Engineer: The surface this antibody Fv covers is a helix with neighbouring strands and loops, on the C-terminal part of a bacterial transcriptional regulatory protein.

The target is: MAPPSLSVFSCDYLTVDYEKRQVLVDGNEVHLTPMEYKLLLLMIANKGKVLTHNYIVKEVWGYSETGDTKTIRVFMANLRRKIEKNIAKPRFILTEIGVGYRFVDE

The starting design is: VH: EVQLQQSGAELVKPGASVKLSCTASGFLVTDYYTHWVKQRPEKGLEWIGRIDVFERDIKYDPKFQDKATITADTSSNTAYLQLSSLTSEDTAVYYCAGERLNSFDYWGQGTTLTVSS VL: DIQMTQSPASLSASVGETVTITCRASGNVGKYVAWYQQKQGKSPQLLVYNANNLADGVPSRFSGSGSGTQYSLKINSLQPEDFGSYYCQHNSGDESTFGGGTKLEIK

Folding the sequences together gives this model.
């Protein structure tokens, strides 16, 4: 018997219910746009790994060669504002300067 | 709410250097370009330069290349403008501004610098 | 590098009037033109980005237009709070240039 399929990601104050497409911060629902939700799922699925700008663009927008760092930064900032309690000391989404972003769950 | 909080007014002597600060809240300094802008009362707005902390890239207007040094500190979420060899021409209000997607969406309150002998 | 020539340098108008401020670029800047308002003693605030998009919270009496080298900011039905200084800006690539500014005063 496979382990229970994870229909819910939960870490600290963040909960993501994949079946309901629902994100909770301290038990309160927060609204993510479709692209923000897709980005969050990508980050959680790759937790612990540093995702480069090019990888994120390819996986979320399907582009293989754009280099639009500003666009990725806007989406990351918006996502942080919705799921981080302290933007100055992020709990989940860390910036790896010159490289990309990393999601941490510990 | 996004805010850019700048350091207080400075009174300095000619020939000295000064370092002005711009601390962000609601944004990480790595999430946007930080620009610096000079304004003398009758000269309008002059772009000094900007820092892209994420890419470790700094650009200056040629007029300020030998006057200004832009840096940032990620741990304090603060950008800095250092001005060297100050003269009376450097007396102005200095703004920091945050750029997201090709425009300066956020502005600090400005820091007045007075260079007086 | 790009120069932005803004006109007029000053403008007197009455509440309720419509005014237009223009900005000419020394080369084609695409749509990378922004407009800022600066009230006396305050920081600049973004009004228009990418030539013709209003920033959030900006009243619809403001509008931007233009292409190539010619750009305009139009203010319909001036209100008392609209008096102050206005600046156009090109911000593209790794450089930025402001126009000389327009001081809009009550008549």
């Amino acid at each position: 018997m496979a382990p229970p399929s994870l229909s819910v990601f939960s870490c600290d104050y963040l909960t993501v219910d994949y079946e309901k497409r629902q994100v909770l911060v301290d038990g309160n629902e927060v609204h993510l746009t479709p692209m923000e939700y897709k980005l969050l799922l990508l980050m959680i699925a790759n937790k612990g790994k540093v995702l480069t700008h090019n990888y994120i663009v390819k996986e979320v927008w399907g582009y293989s060669e754009t280099g639009d760092t500003k666009t990725i930064r806007v989406f990351m900032a918006n996502l942080r504002r919705k799921i981080e309690k302290n933007i100055a000391k992020p709990r989940f989404i860390l910036t790896e300067i010159g490289v990309g972003y990393r999601f941490v769950d510990e | 709410e996004v805010q850019l909080q700048q350091s207080g007014a400075e009174l300095v002597k000619p020939g000295a250097s000064v370092k002005l600060s711009c601390t962000a809240s609601g944004f990480l300094v790595t999430d946007y370009y930080t620009h610096w802008v000079k304004q003398r009362p009758e000269k309008g707005l002059e772009w000094i330069g900007r820092i892209d902390v994420f890419e470790r890239d700094i650009k200056y207007d040629p007029k300020f290349q030998d006057k200004a040094t832009i840096t940032a500190d990620t741990s304090s979420n603060t950008a800095y403008l250092q001005l060297s060899s100050l003269t009376s021409e450097d007396t102005a209000v200095y703004y920091c501004a945050g750029e997201r997607l090709n425009s300066f969406d956020y502005w600090g309150q400005g820091t007045t610098l007075t260079v007086s002998s | 590098d790009i120069q932005m020539t803004q006109s007029p340098a000053s403008l007197s108008a009455s509440v309720g009037e419509t005014v237009t401020i223009t900005c000419r670029a020394s080369g084609n800047v695409g749509k990378y033109v922004a407009w800022y308002q600066q009230k006396q003693g305050k920081s600049p605030q973004l009004l228009v980005y990418n030539a013709n998009n209003l920033a959030d919270g900006v009243p619809s009496r403001f509008s931007g237009s233009g292409s190539g080298t010619q750009y305009s900011l139009k203010i319909n039905s001036l209100q008392p709070e609209d008096f102050g200084s206005y600046y156009c800006q090109h911000n593209s690539g790794d450089e930025s240039t402001f126009g000389g500014g327009t001081k809009l005063e009550i008549k």

Analyst: That surface mixes basic side chains, Lys70, Arg73, Arg80 and Arg81, with nonpolar ones such as Val74, Ala77 and Ile97. Binder residues always carry the label heavy or light, numbered sequentially along each chain; unlabelled residues are the target's. All structures and effects on binding here come from computation, not experiment. Each variant is compared with the template, the best design so far.

Engineer: What happens with arginine in place of heavy Phe54? The phenylalanine lies against Arg73, Thr95, Gly98, Gly100 and Tyr101, and shares a backbone hydrogen bond with Gly98.

Analyst: It is predicted to weaken binding greatly, so the template stays. No reliable bound arrangement emerges, but losing the ring and putting a positive charge beside Arg73 are plausible causes.

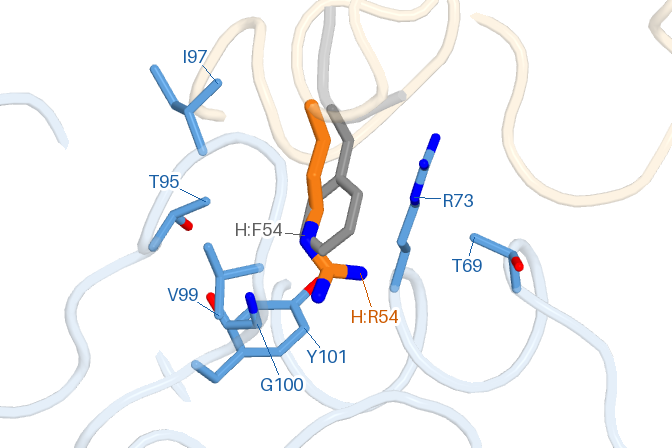
Arginine (orange) in place of heavy Phe54 (gray), with target residues in blue, including Arg73, Thr95 and Tyr101. The close-ups each come from a single predicted structure, whose polar contacts are dashed; the description keeps to bonds found in a majority of the models.

Engineer: And isoleucine in place of heavy Asn102, with aspartate in place of light Gly93? The asparagine hydrogen-bonds to Lys70; the glycine has no lasting contact.

Analyst: This variant is predicted to bind better and becomes the template. The isoleucine only grazes Lys70, while the aspartate forms a salt bridge with it. Heavy Tyr32 settles against Val74 and Ala77, and heavy Phe27 loosens from Arg81. Charge pairing and helix packing may both help, but neither change is isolated.

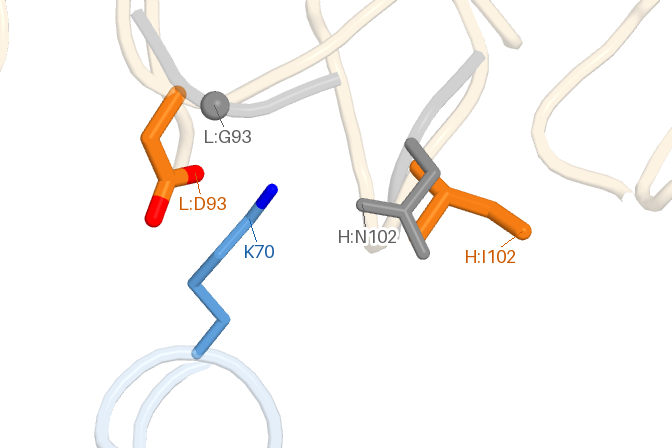
Isoleucine in place of heavy Asn102 and aspartate in place of light Gly93, with target Lys70.

Engineer: What about tyrosine in place of heavy Phe54 and aspartate in place of heavy Glu99? The ring now also touches His53 and Val99, and the glutamate pairs with Lys70.

Analyst: That is far inferior by the score. The tyrosine adds a hydrogen bond to the Gly100 backbone, but the aspartate hardly reaches Lys70, and heavy Tyr32 leaves Val74 and Ala77. The acid may be too short to keep the salt bridge.

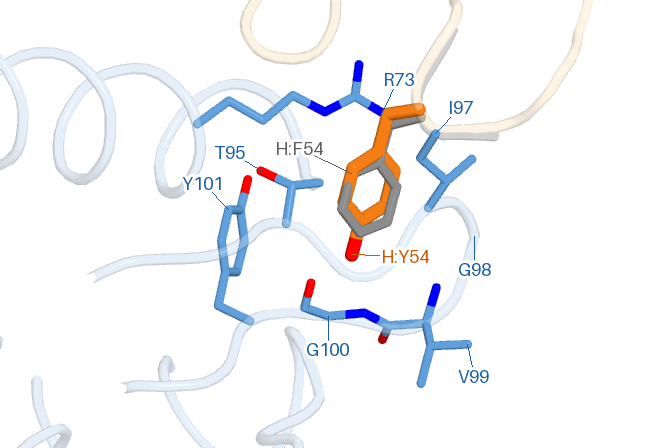
Tyrosine in place of heavy Phe54, near target Arg73, Gly98 and Gly100.

Engineer: Suppose we put leucine in place of heavy Tyr33, which rests on Lys70, and isoleucine in place of heavy Phe54, in its pocket between Arg73 and the strands?

Analyst: The pair is predicted to impair binding severely. Leucine still touches Lys70, but isoleucine gives up packing against Gly98, Val99 and Gly100. A branched side chain probably fills this pocket less well than a flat ring, though either change could contribute.

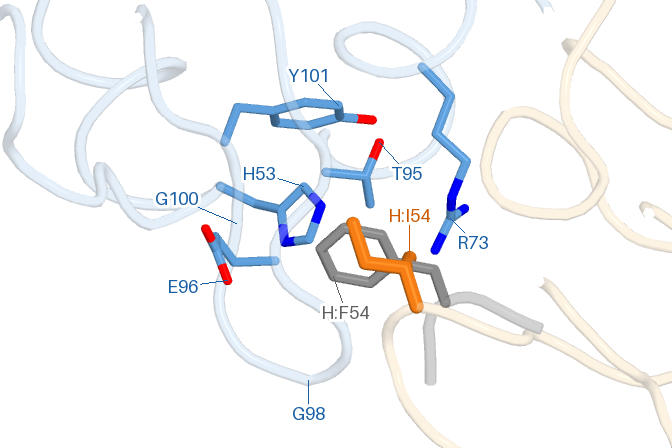
Isoleucine in place of heavy Phe54, near target His53, Arg73 and Tyr101.

Engineer: How about tyrosine in place of heavy Phe54 in that pocket, with lysine in place of light Tyr32, which has no stable target contact?

Analyst: Together they are predicted to strengthen binding, and both enter the template. Heavy Tyr54 keeps the Gly98 bond and adds one to the Gly100 backbone, while heavy Glu55 bonds to Thr69. The lysine finds no steady partner. The added hydrogen bonds may explain the gain, without ruling out a role for lysine. This also points to heavy Asp99 as the likelier problem earlier.

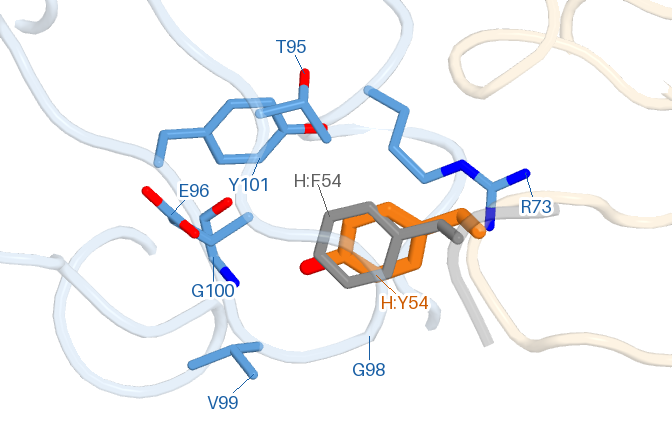
Tyrosine in place of heavy Phe54, near target Arg73, Thr95 and Gly100.

Engineer: Heavy Tyr32 covers Val74 and Ala77 and hydrogen-bonds to Arg81. What of glutamate in its place, with phenylalanine in place of heavy Tyr54, the Gly100 partner?

Analyst: The variant is predicted to bind much worse. Glutamate holds no contact, and the bonds to Gly100 and Thr69 disappear. Despite the basic surroundings, an acid seems a poor match for that nonpolar patch.

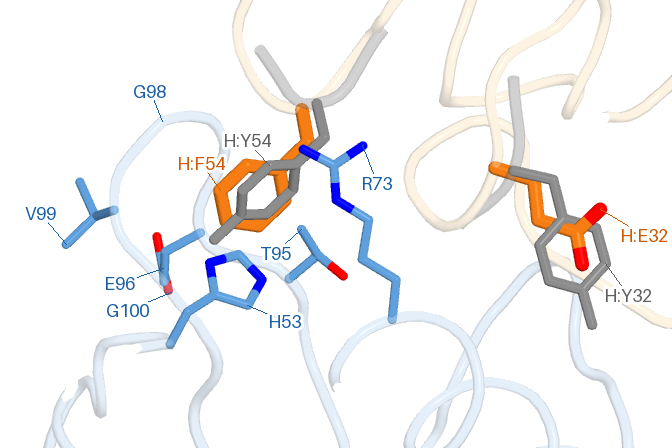
Phenylalanine in place of heavy Tyr54 and glutamate in place of heavy Tyr32, with target His53, Arg73 and Gly100.

Engineer: From those same contacts, what about proline in place of heavy Tyr32, again with phenylalanine in place of heavy Tyr54?

Analyst: By the score, it is far inferior. Proline touches Lys70 and Arg73 instead of Val74, Ala77 and Arg81, and the Gly100 and Thr69 bonds vanish again. Uncovering the patch may add to the cost of losing those bonds.

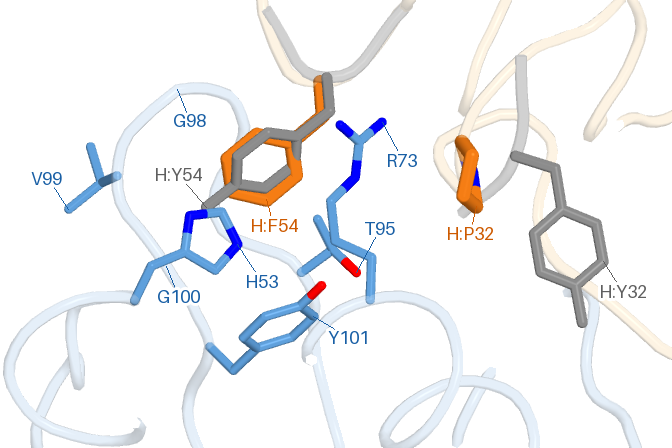
Phenylalanine in place of heavy Tyr54 and proline in place of heavy Tyr32, with target Arg73, Thr95 and Tyr101.

Engineer: Consider tyrosine in place of heavy Leu28 and tryptophan in place of heavy Asp31. The leucine meets Arg80, Ile87 and Ala88; the aspartate touches Ala77 and salt-bridges Arg80.

Analyst: These are predicted to weaken binding sharply. The modelled complex is too uncertain to read contacts from. Added bulk and removal of the acid facing Arg80 are reasonable suspects.

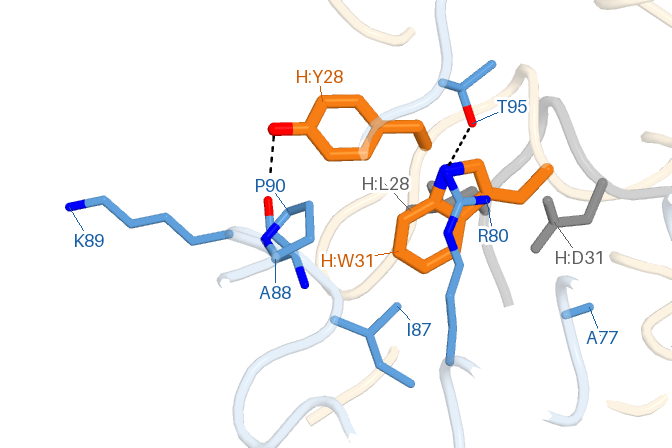
Tyrosine in place of heavy Leu28 and tryptophan in place of heavy Asp31, with target Ala77, Arg80 and Ile87.

Engineer: And methionine in place of heavy Arg100, which leans on Val74, plus tyrosine in place of light Lys32, which has no steady partner?

Analyst: That variant is predicted to bind far worse. Methionine still meets Val74, but heavy Tyr32 slips off Val74 and Ala77, and heavy Val2 off Arg81. The arginine may support neighbouring loops, although the light change could matter too.

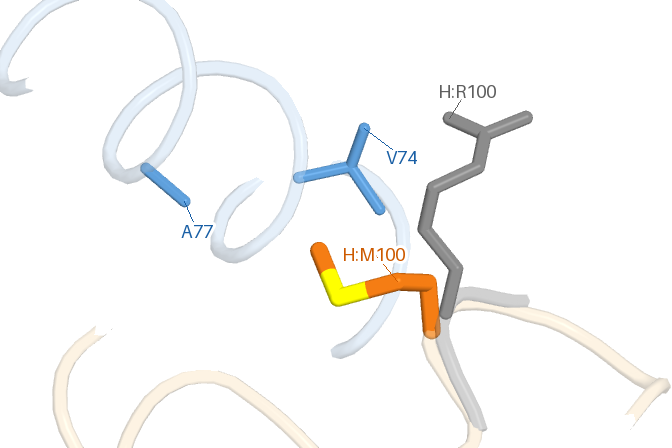
Methionine in place of heavy Arg100, near target Val74 and Ala77.

Engineer: What about glutamine in place of heavy Leu28, beside Arg80, Ile87 and Ala88, and isoleucine in place of heavy Leu101, which contacts Lys70 and Val74?

Analyst: Predicted binding is about the same, so the template stays. Isoleucine preserves the contacts, and glutamine hydrogen-bonds to Arg80, Thr95 and the Ile87 backbone. Those bonds may just repay the cost of taking a polar group out of water.

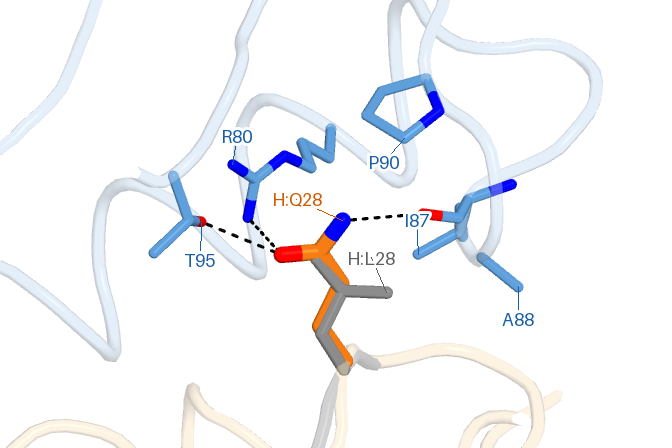
Glutamine in place of heavy Leu28, near target Arg80, Ile87 and Thr95.

Engineer: Take phenylalanine in place of heavy Tyr32, on Val74, Ala77 and Arg81, with asparagine in place of heavy Ile102, which brushes Lys70. How does that fare?

Analyst: It is predicted to impair binding. Asparagine regains its Lys70 bond, but phenylalanine keeps only Ala77, and heavy Glu55 loses Thr69. The tyrosine hydroxyl may help seat the ring, though the paired change leaves that uncertain.

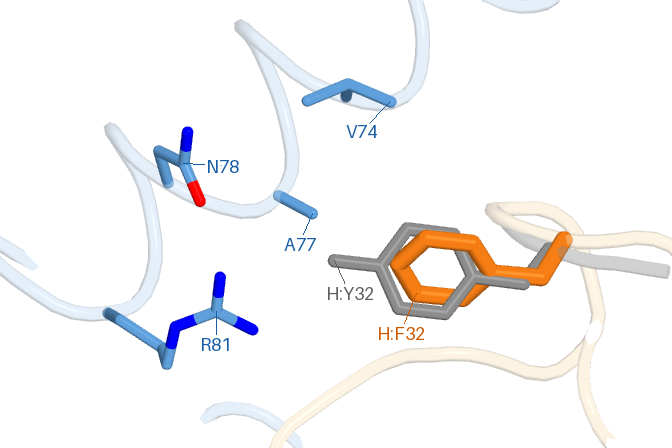
Phenylalanine in place of heavy Tyr32, near target Val74, Ala77 and Arg81.

Engineer: And methionine in place of heavy Leu28, against Arg80, Ile87 and Ala88, with aspartate in place of heavy Glu55, the Thr69 partner?

Analyst: The score puts it about level with the template, which stays. Methionine trades Ala88 for Pro90, and aspartate trades the Thr69 bond for a salt bridge to Arg73. These look like even exchanges.

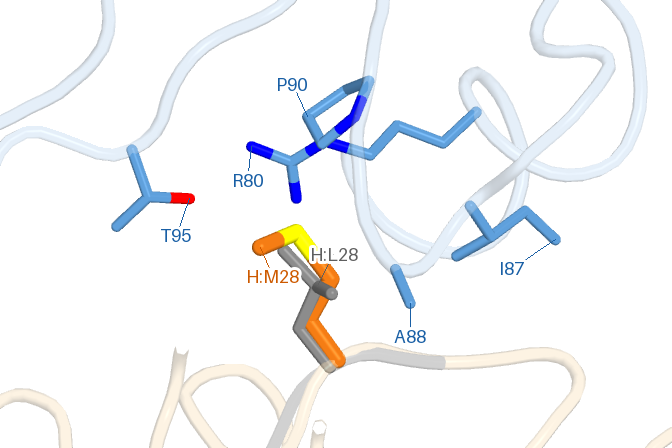
Methionine in place of heavy Leu28, near target Arg80, Ile87 and Pro90.

Engineer: What follows from tyrosine in place of heavy Phe27, which skims Arg81 and Ile87, and tryptophan in place of light Asp93, which pairs with Lys70?

Analyst: Predicted binding hardly moves, and neither is kept. Tyrosine stays peripheral, and tryptophan makes no stable contact. The light chain's salt bridge therefore seems dispensable here, perhaps because heavy Glu99 already pairs with Lys70.

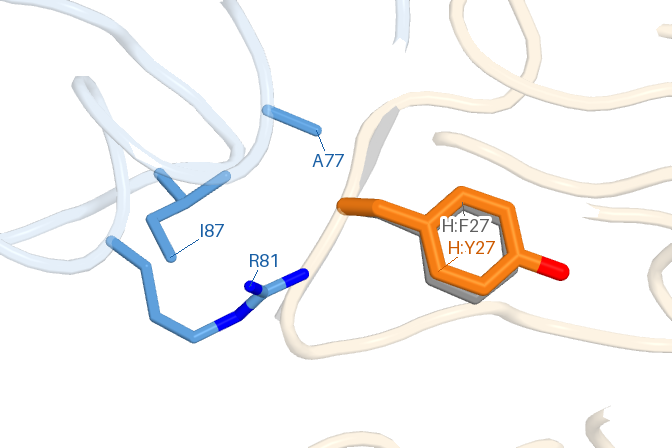
Tyrosine in place of heavy Phe27, near target Ala77, Arg81 and Ile87.

Engineer: How about alanine in place of heavy Gly26, whose backbone bonds to Arg81, and glutamate in place of heavy Asp31, on Ala77 and Arg80?

Analyst: They are predicted to weaken binding greatly. Glutamate keeps those contacts, but the Arg81 bond goes, along with nearby packing on Arg81, Ile87 and Val74. Glycine may permit a loop shape that alanine resists, or the longer acid may displace the loop.

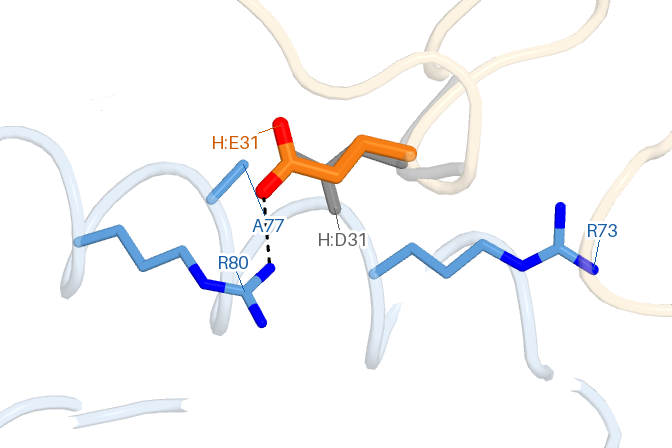
Glutamate in place of heavy Asp31, near target Arg73, Ala77 and Arg80.

Engineer: And leucine in place of heavy Gly26 with arginine in place of heavy Tyr32? Both old residues bond to Arg81, and the tyrosine covers Val74 and Ala77.

Analyst: This is much inferior by the score. Leucine loses the backbone bond, and the new arginine sits close to Arg81. Charge repulsion and a disturbed loop probably both count.

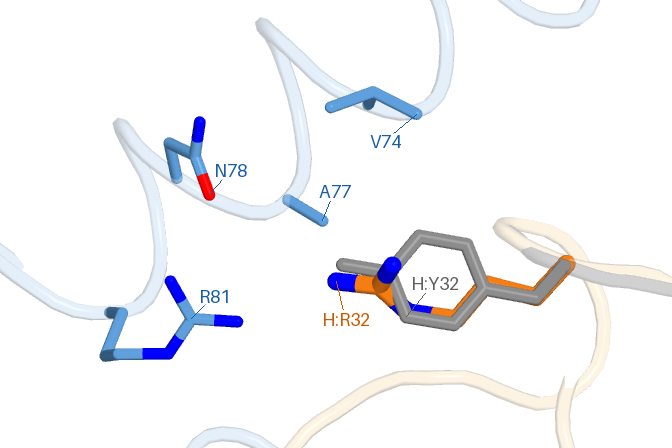
Arginine in place of heavy Tyr32, near target Val74, Ala77 and Arg81.

Engineer: What does aspartate in place of light Ser92 do? The serine has no regular target contact.

Analyst: Predicted binding is essentially unchanged, and the template stays. The aspartate has no partner either, suggesting that extra negative charge does little at a distance.

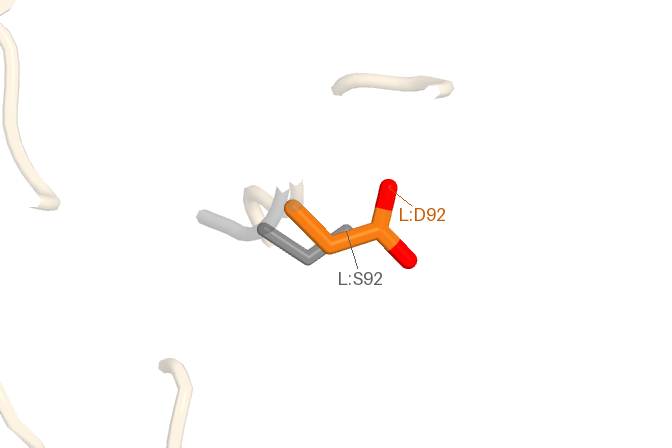
Aspartate in place of light Ser92, with no target residue close enough to draw.

Engineer: And leucine in place of heavy Tyr54, which touches Thr69, Arg73 and Thr95 and bonds to Gly98 and Gly100?

Analyst: Alone, it is predicted to impair binding severely. Leucine touches His53 and Arg73 and keeps the Gly98 backbone bond, but loses Thr69, Thr95 and Gly100. Packing along the helix also loosens. The pocket appears to need an aromatic ring.

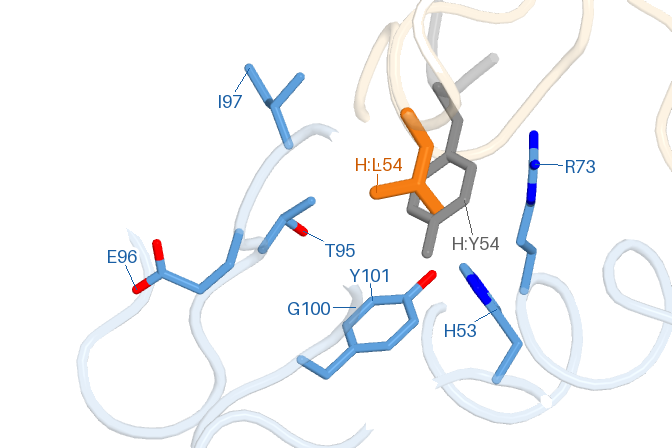
Leucine in place of heavy Tyr54, near target His53, Arg73 and Thr95.

Engineer: What about proline in place of heavy Tyr33, which lies against Lys70?

Analyst: It is predicted to improve binding and joins the template. Proline only brushes Lys70 and Arg73, while heavy Arg56 gains a hydrogen bond to the Ile97 backbone. Proline's own contacts do not explain the gain; it may stiffen the loop in a suitable shape.

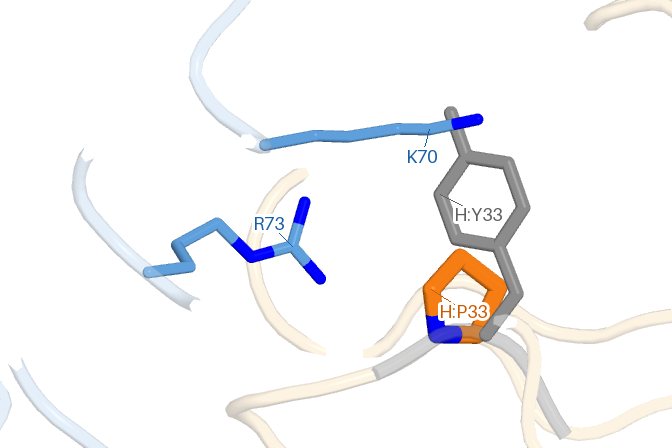
Proline in place of heavy Tyr33, near target Lys70 and Arg73.

Engineer: Which design is best overall?

Analyst: That one, which is predicted to bind far better than the start, with a confidently modelled interface. It carries heavy Pro33, heavy Tyr54, heavy Ile102, light Lys32 and light Asp93.

Its sequence is: VH: EVQLQQSGAELVKPGASVKLSCTASGFLVTDYPTHWVKQRPEKGLEWIGRIDVYERDIKYDPKFQDKATITADTSSNTAYLQLSSLTSEDTAVYYCAGERLISFDYWGQGTTLTVSS VL: DIQMTQSPASLSASVGETVTITCRASGNVGKKVAWYQQKQGKSPQLLVYNANNLADGVPSRFSGSGSGTQYSLKINSLQPEDFGSYYCQHNSDDESTFGGGTKLEIK

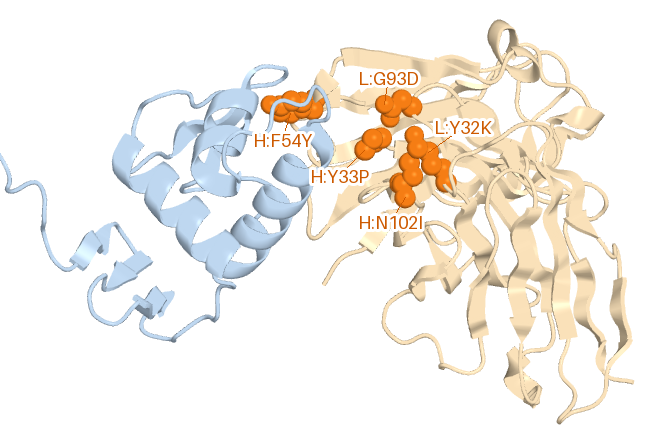
The final complex, with the target pale blue, the binder pale orange and side chains that differ from the start as orange spheres.

Engineer: So what does this target want from a binder?

Analyst: The predictions favor an aromatic ring at heavy position 54, with tyrosine reaching the Gly100 backbone, and heavy Tyr32 over Val74 and Ala77, followed by heavy Pro33. They favor acids placed to meet the basic residues: heavy Asp31 at Arg80, heavy Glu99 at Lys70, and the unvaried heavy Asp52 at Arg73. Heavy Gly26 and heavy Arg100 seem worth keeping, although much of this evidence comes from paired changes. Heavy position 28 appears to accept leucine, methionine or glutamine, and light positions 92 and 93 look tolerant. The predictions argue against nonaromatic side chains at heavy positions 32 and 54, positive charge beside Arg73 or Arg81, a shorter acid at heavy position 99, and large rings introduced together around Arg80.